# Substitutions in a minibinder against a response regulator receiver protein

The target is a response regulator receiver protein from Gammaproteobacteria.

Target sequence: MARILLIEDSPTDRAVFTQWLERGGHQVIFATNAEDGLELARKQLPDLVLMDVVLPGMSGFQATRALTRDGTTNKIPVLIVSTKSMETDRAWAMRQGAVDYVVKPPREEDLMARINQLVGAA

Starting binder: PPLYYYFFSPQEVEDFIQRAMEYGFSRRRALRLLRRHSRRLARQMGLNLYDDDGDDGDDGDDADDEDDLLQ

A model of the two together, with the target as the first chain:
Amino acid sequence: MARILLIEDSPTDRAVFTQWLERGGHQVIFATNAEDGLELARKQLPDLVLMDVVLPGMSGFQATRALTRDGTTNKIPVLIVSTKSMETDRAWAMRQGAVDYVVKPPREEDLMARINQLVGAA
Amino acid sequence: PPLYYYFFSPQEVEDFIQRAMEYGFSRRRALRLLRRHSRRLARQMGLNLYDDDGDDGDDGDDADDEDDLLQ
């Protein structure tokens, strides 16, 4: 149904999210760091980016800003999923251009509803 | 030996299982998730690795059996 780029360093979280996304009928493209994720976003033009904040090297906040400032990728919605639960983290994510912010661990149905809402119009 | 030991140490396997259980997986479902993930990694790397004898993706979930296919 949609092509979703998952940028996630945790093998477990990546496996969990991949299973949920595939069960929902989506195709998953993954990267384990922000730099590879940005390159894949430009080359593959996914329908949504699912972005972790804590990544090696460039943070998910920085990567989100890079995606939203690049004319090639700035139309792709970015959903941040993170263990960071402070209101300031959420506010900062939204200022970088994320369309939503979800705290780990999310429930499958909650995460999938958010993702399907974001990609279902496309 | 199980395919996931090709990619992960025993400690990494246990960490994976415990983290998946935080998402609500049973231990058995966490192991199945890990096997499926490892098969995906092998395919992405172009490795022709056999599954271990405990392959159960085909019965527990109804279904699906993505591995079965591509000849």

All structures and binding outcomes described here are computed predictions, and none is measured.

## Binder helix 3 and target residues P11 to Q19

Trial 1 alters the starting binder by H37->F, in helix 3, and its predicted grip on the target tightens. The starting design cannot be placed on the target with confidence, whereas the variant adopts a defined pose in which F37 rests against R14 and A15 of a target helix. Phenylalanine replaces a polar imidazole with a nonpolar ring, which probably suits the methyl group of alanine and the aliphatic stem of arginine. The variant becomes the template, the best design so far and the one on which further substitutions are made.

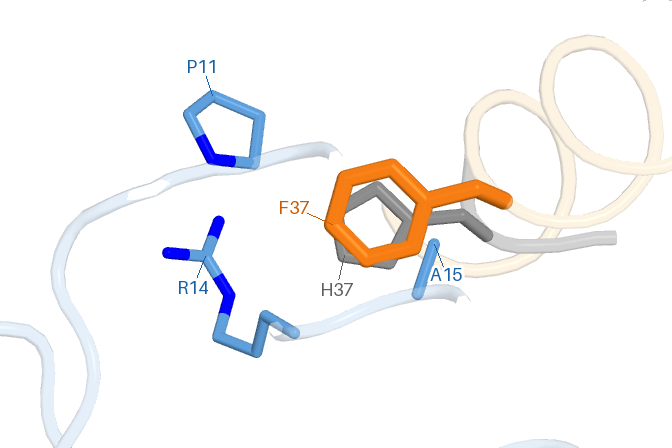
Binder H37->F beside target P11, R14 and A15, with the old side chain in gray, the new one in orange and target residues in blue. Each close-up shows one of several predicted models, with close polar atoms joined by dashes; a bond that most other predictions lack is treated as absent in the text.

In trial 2, carrying L33->F, the binder is predicted to bind far worse than the template. Binder L33, about a turn before F37 in helix 3, lies against target A15, V16 and Q19. With phenylalanine in its place, the complex has no reliable arrangement. Both side chains are hydrophobic, so the likely difficulty is fitting a broad, rigid ring into the space that leucine occupies. L33 is kept.

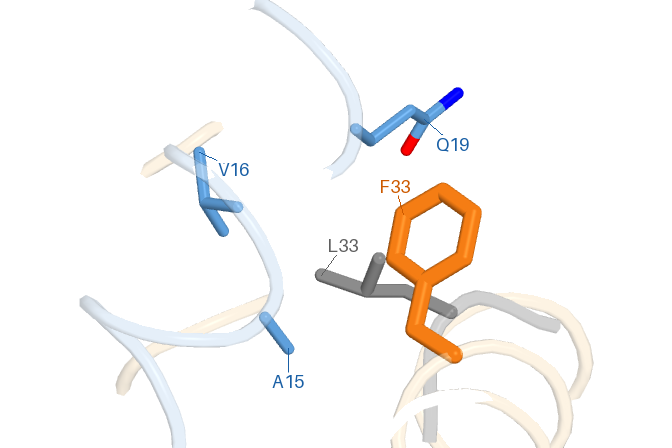
Close-up of binder L33->F with target A15, V16 and Q19.

Trial 3 makes F37->L, which is expected to leave the binder less able to bind the target. The F37 ring covers target R14 and A15, but leucine only grazes target P11. Elsewhere, binder F8 loses its own contact with that proline. A smaller aliphatic side chain apparently cannot replace the flat face of the ring, and F37 stays.

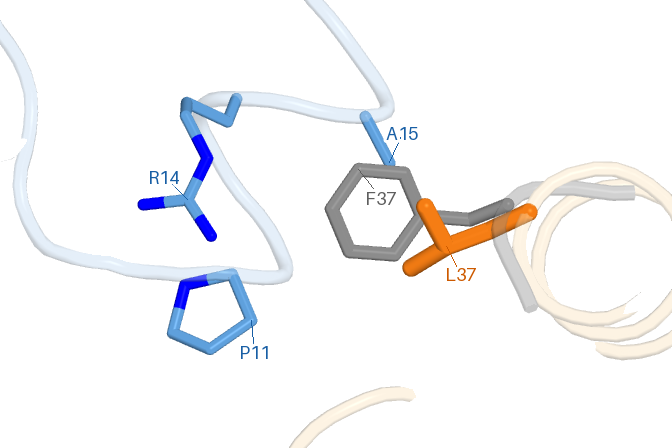
Binder position 37 in F37->L, shown with target P11, R14 and A15.

In trial 4, modeling suggests that upon L33->M the binder loses affinity for the target. Methionine meets the same target residues as leucine, A15, V16 and Q19, so the contacts alone do not account for the decline. Its unbranched, flexible chain may fill the space less snugly. The template retains leucine.

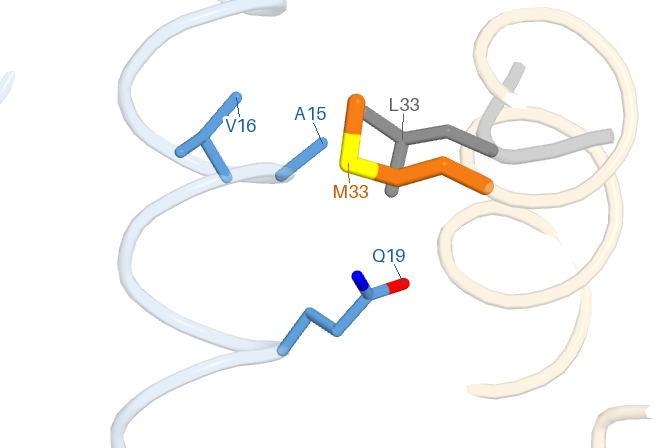
Target A15, V16 and Q19 around the binder substitution L33->M.

In trial 5, the predicted effect of L33->V is a large reduction in target engagement. The packing of leucine against target A15, V16 and Q19 gives way to a complex with no dependable pose. Valine is shorter, branches next to the backbone and is less favorable in a helix, so it may fall short of the target or unsettle helix 3. Together with phenylalanine and methionine, it suggests that position 33 selects for shape as well as hydrophobicity. The substitution is dropped.

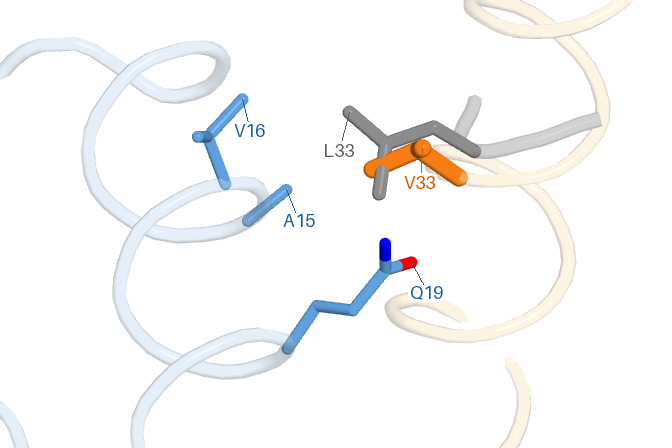
Close-up of binder L33->V with target A15, V16 and Q19.

## Binder helix 2 and target D13

In trial 6, R19->Y in helix 2 makes for a worse predicted binder. Binder R19 leans on target T12 and forms a salt bridge with target D13, although it also lies near the positive charge of target K104. Tyrosine keeps the T12 contact and removes the like-charge pairing, but gives up the salt bridge. Binder Y23 also stops packing against D13, while binder Q44 gains contact with target F30. The attraction to D13 seems to be worth more than relief from K104, and R19 remains.

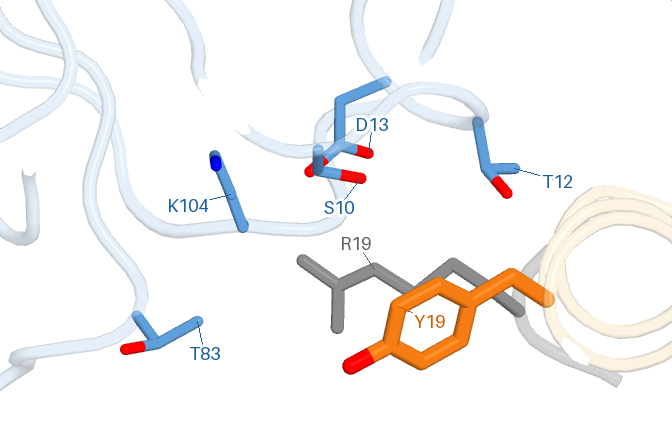
Binder R19->Y among target S10, T12, D13, T83 and K104.

Trial 7 alters the binder by Y23->F, and its predicted grip stays about as it was. Binder Y23, in helix 2, hydrogen-bonds to target D13. It also sits against D13, V16, F17 and W20 on the target helix and against P105 and P106 in a target loop. Phenylalanine lacks the hydroxyl and loses the hydrogen bond, yet preserves all of this packing. The ring therefore appears to supply most of the residue's contribution to this largely nonpolar site. With no clear gain, the template keeps Y23.

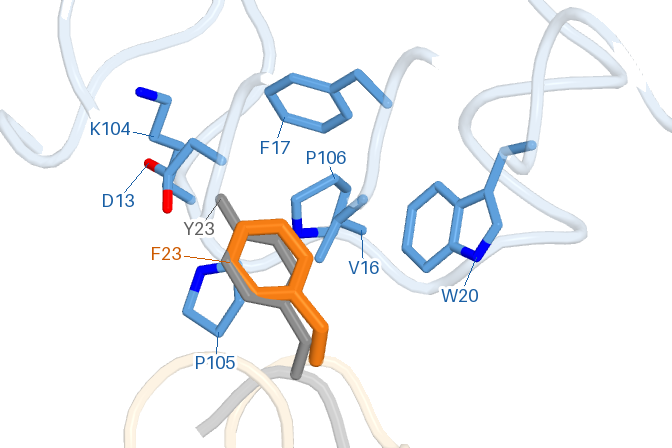
Binder Y23->F with target D13, V16, F17, W20, K104, P105 and P106.

## Binder helix 3 and target R14

In trial 8, carrying Q44->E, the binder is predicted to bind better than the template. Binder Q44, farther along helix 3, makes only glancing contact with target F30. Glutamate is nearly the same size but negatively charged, and it forms a salt bridge with target R14. The gain plausibly comes from pairing the charged tip of an arginine that binder F37 already lies against. The template now carries H37->F/Q44->E.

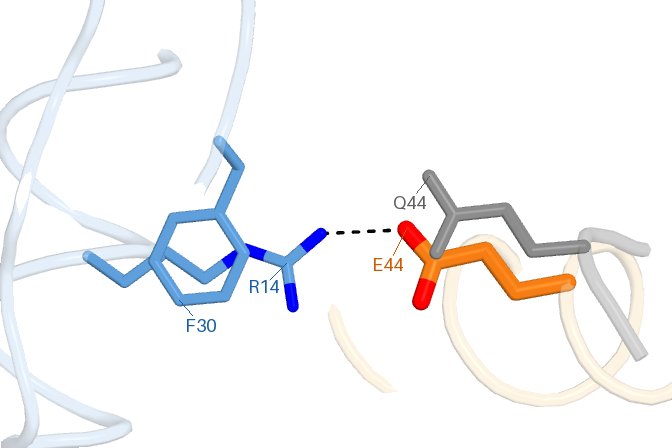
Close-up of binder Q44->E with target R14 and F30.

The F37->Y variant of trial 9 is expected to be less able to bind the target. In the current template, F37 contacts target P11, R14 and A15. Tyrosine stays on A15 and hydrogen-bonds to R14, but no longer packs against P11 or R14. Binder E44 also loses its salt bridge with R14 and rests on target F30 instead. The new hydrogen bond seems a poor exchange for the lost packing and ion pair, and F37 is retained.

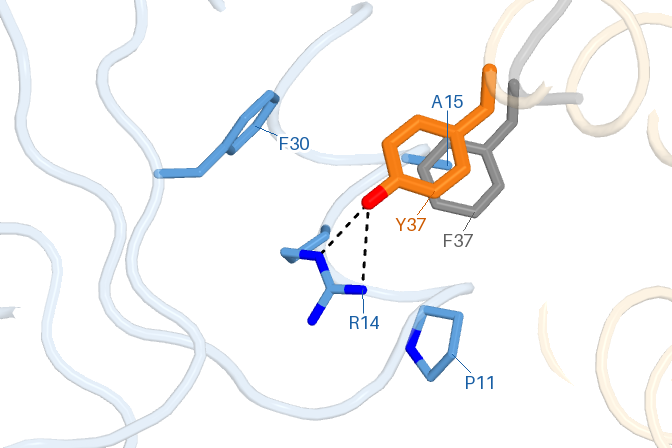
Binder F37->Y alongside target P11, R14, A15 and F30.

## The binder loops and helix 2 along target P11 to V16

In trial 10, modeling suggests that upon F8->Y the binder loses much of its affinity. Binder F8 lies in a loop and rests on target P11, as does the tyrosine that replaces it. The differences appear in helix 3, where F37 leaves target P11 and gains target T18, L41 meets target F30, and E44 loses its salt bridge to target R14. The added hydroxyl may force a shift in how the binder sits, although the local contact does not reveal why. F8 is kept.

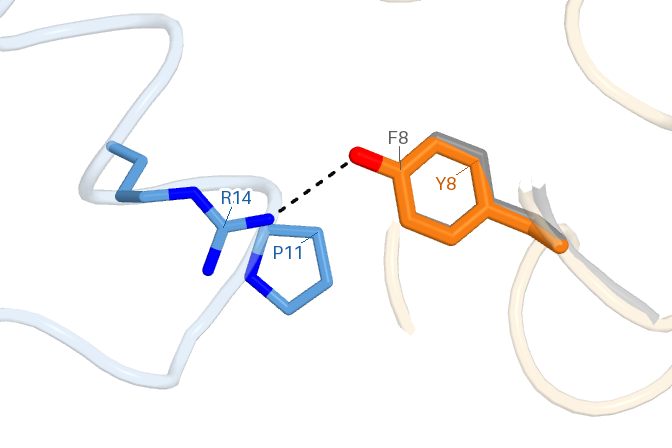
Binder F8->Y with target P11 and R14, the old binder laid onto the new pose.

In trial 11, the predicted effect of F25->A is a sharp fall in target engagement. Binder F25, in the loop between helices 2 and 3, covers target V16, whereas alanine makes no lasting contact with the target. Binder R40 comes to lie against target T18 and F30, and the salt bridge from binder E44 to target R14 disappears. Since binder Y23 and L33 also meet V16, the F25 ring probably completes a hydrophobic cluster that steadies the pose. It stays in the template.

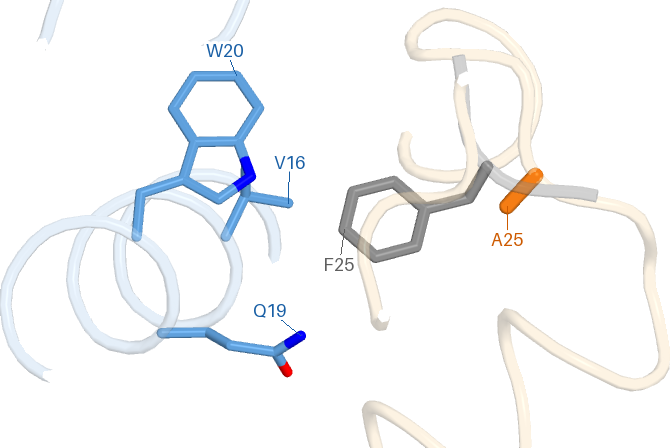
Binder F25->A near target V16, Q19 and W20.

In trial 12, A20->E makes for a far worse predicted binder. Binder A20, in helix 2, only brushes target T12, yet with glutamate there the binder cannot be confidently positioned. A longer, charged side chain may be crowded here, and could also be repelled by target D13. A residue that makes little contact may thus matter by being small. Alanine is retained.

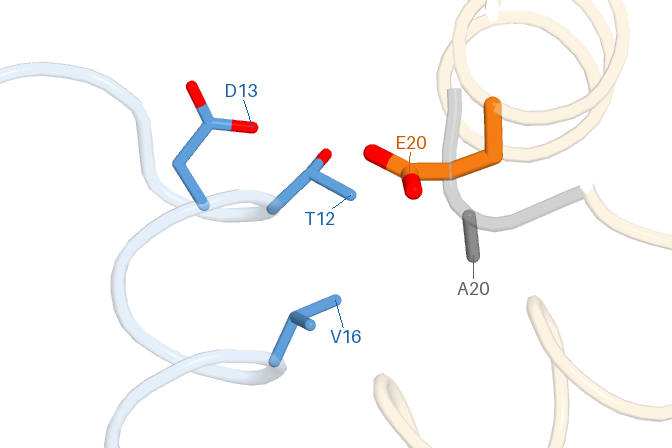
Binder A20->E with target T12, D13 and V16, the variant laid onto the earlier design's pose.

## Binder helices 2 and 3 across the target helix and loop

Trial 13 alters the binder by F37->W, and its predicted grip loosens. Binder F37 contacts target P11, R14 and A15. The larger indole keeps R14 and A15 and extends to target T18 and F30, but leaves P11. Binder R40 also gains contact with F30, while binder E44 loses its salt bridge to R14. The wider reach does not appear to repay these losses. Taken with histidine, leucine and tyrosine, this suggests that position 37 prefers a nonpolar ring of moderate size, and F37 remains.

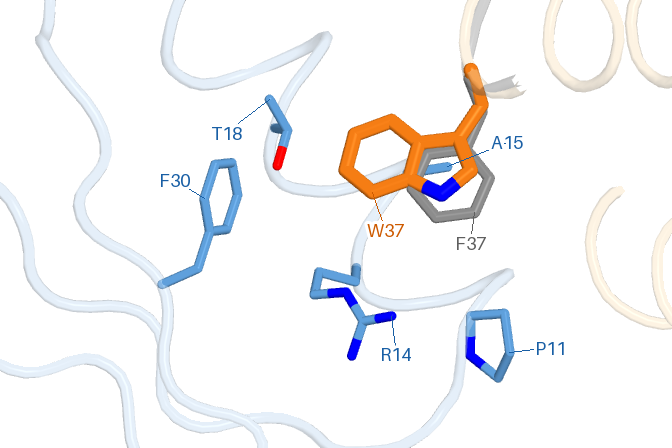
Binder F37->W with target P11, R14, A15, T18 and F30.

In trial 14, carrying E22->W in helix 2, the binder is predicted to bind better than the template. Binder E22 scarcely reaches target P105, whereas tryptophan lies against both K104 and P105 in that target loop. An indole is well suited to a proline ring and to the aliphatic part of a lysine, and it probably enlarges the patch that neighboring binder Y23 covers. W22 joins F37 and E44 in the template.

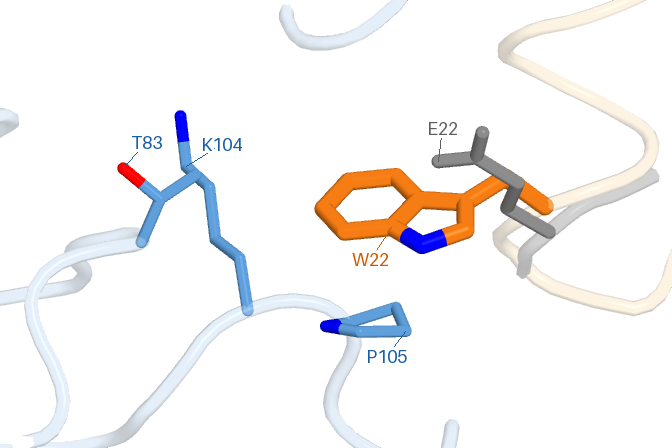
Binder E22->W beside target T83, K104 and P105.

The L33->K variant of trial 15 is expected to be far less able to bind the target. Leucine lies against target A15, V16 and Q19, while lysine leaves the complex without a credible pose. Placing a charge against this mostly nonpolar surface is probably costly, and lysine, like the other replacements at position 33, lacks the shape of leucine. L33 stays.

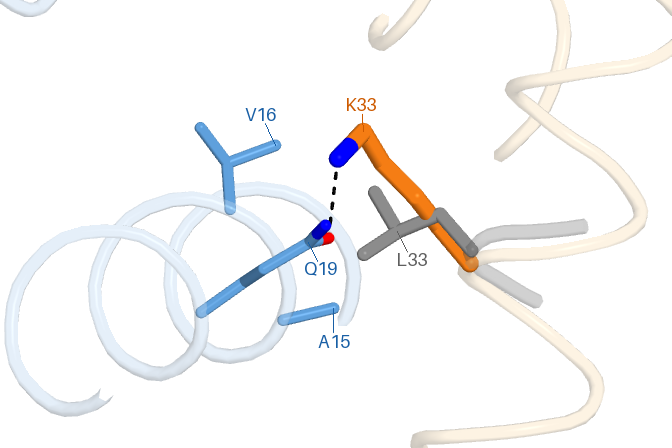
Close-up of binder L33->K with target A15, V16 and Q19.

In trial 16, modeling suggests that upon Y23->N the binder suffers a large loss of affinity. Tyrosine hydrogen-bonds to target D13 and packs among target D13, V16, F17, W20, P105 and P106; with asparagine, no well-defined complex emerges. Asparagine can form hydrogen bonds but is small and polar. Because phenylalanine is tolerated here, the loss most likely reflects removal of the ring. Y23 is kept.

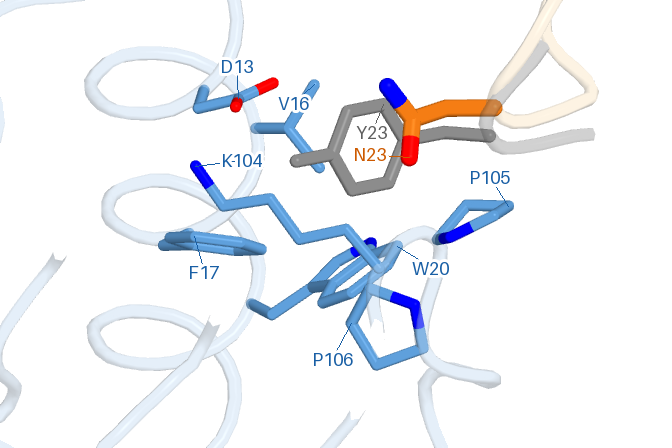
Binder Y23->N among target D13, V16, F17, W20, K104, P105 and P106.

## The assembled interface

The best design overall carries E22->W/H37->F/Q44->E. It has a confidently modeled interface and is predicted to bind far better than the starting design.

Final binder: PPLYYYFFSPQEVEDFIQRAMWYGFSRRRALRLLRRFSRRLAREMGLNLYDDDGDDGDDGDDADDEDDLLQ

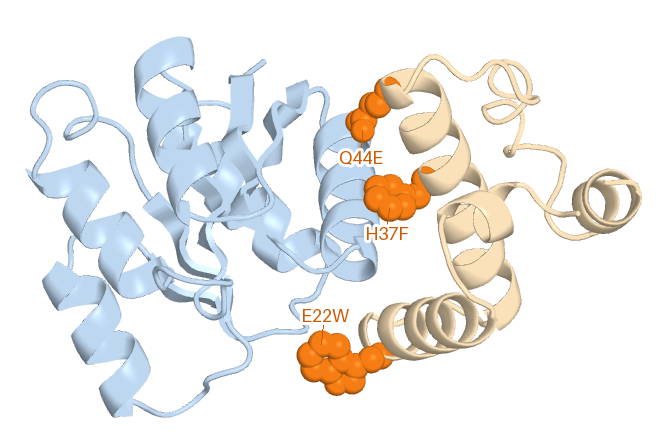
The whole final complex, with the target in pale blue, the binder in pale orange and the side chains that differ from the start as orange spheres.

The predictions favor a binder that covers the target helix from P11 to W20, and the loop from K104 to P106, with closely fitted nonpolar side chains. Binder position 23 needs an aromatic ring between that helix and loop, with tyrosine and phenylalanine about equal, and tryptophan at position 22 extends the coverage of the loop. Leucine is preferred at position 33, over target A15, V16 and Q19. Phenylalanine is preferred at position 37 over target P11, R14 and A15, at position 8 against P11, and at position 25 against V16. Binder F16 also rests on target P11, T12 and A15, but no trial tests it.

Complementary charges flank this packing: the models favor binder R19 opposite target D13 and binder E44 opposite target R14. Binder R40 pairs with target E22 as well, although its contribution is untested.

The predictions disfavor removing the ring at binder position 23 or 25, placing glutamate at position 20, changing the shape or charge of position 33, and adding a hydroxyl at position 8 or 37. Both leucine and tryptophan fall short at position 37. New contacts with target T18 or F30 are not worth pursuing when they come at the expense of the salt bridge to target D13 or R14.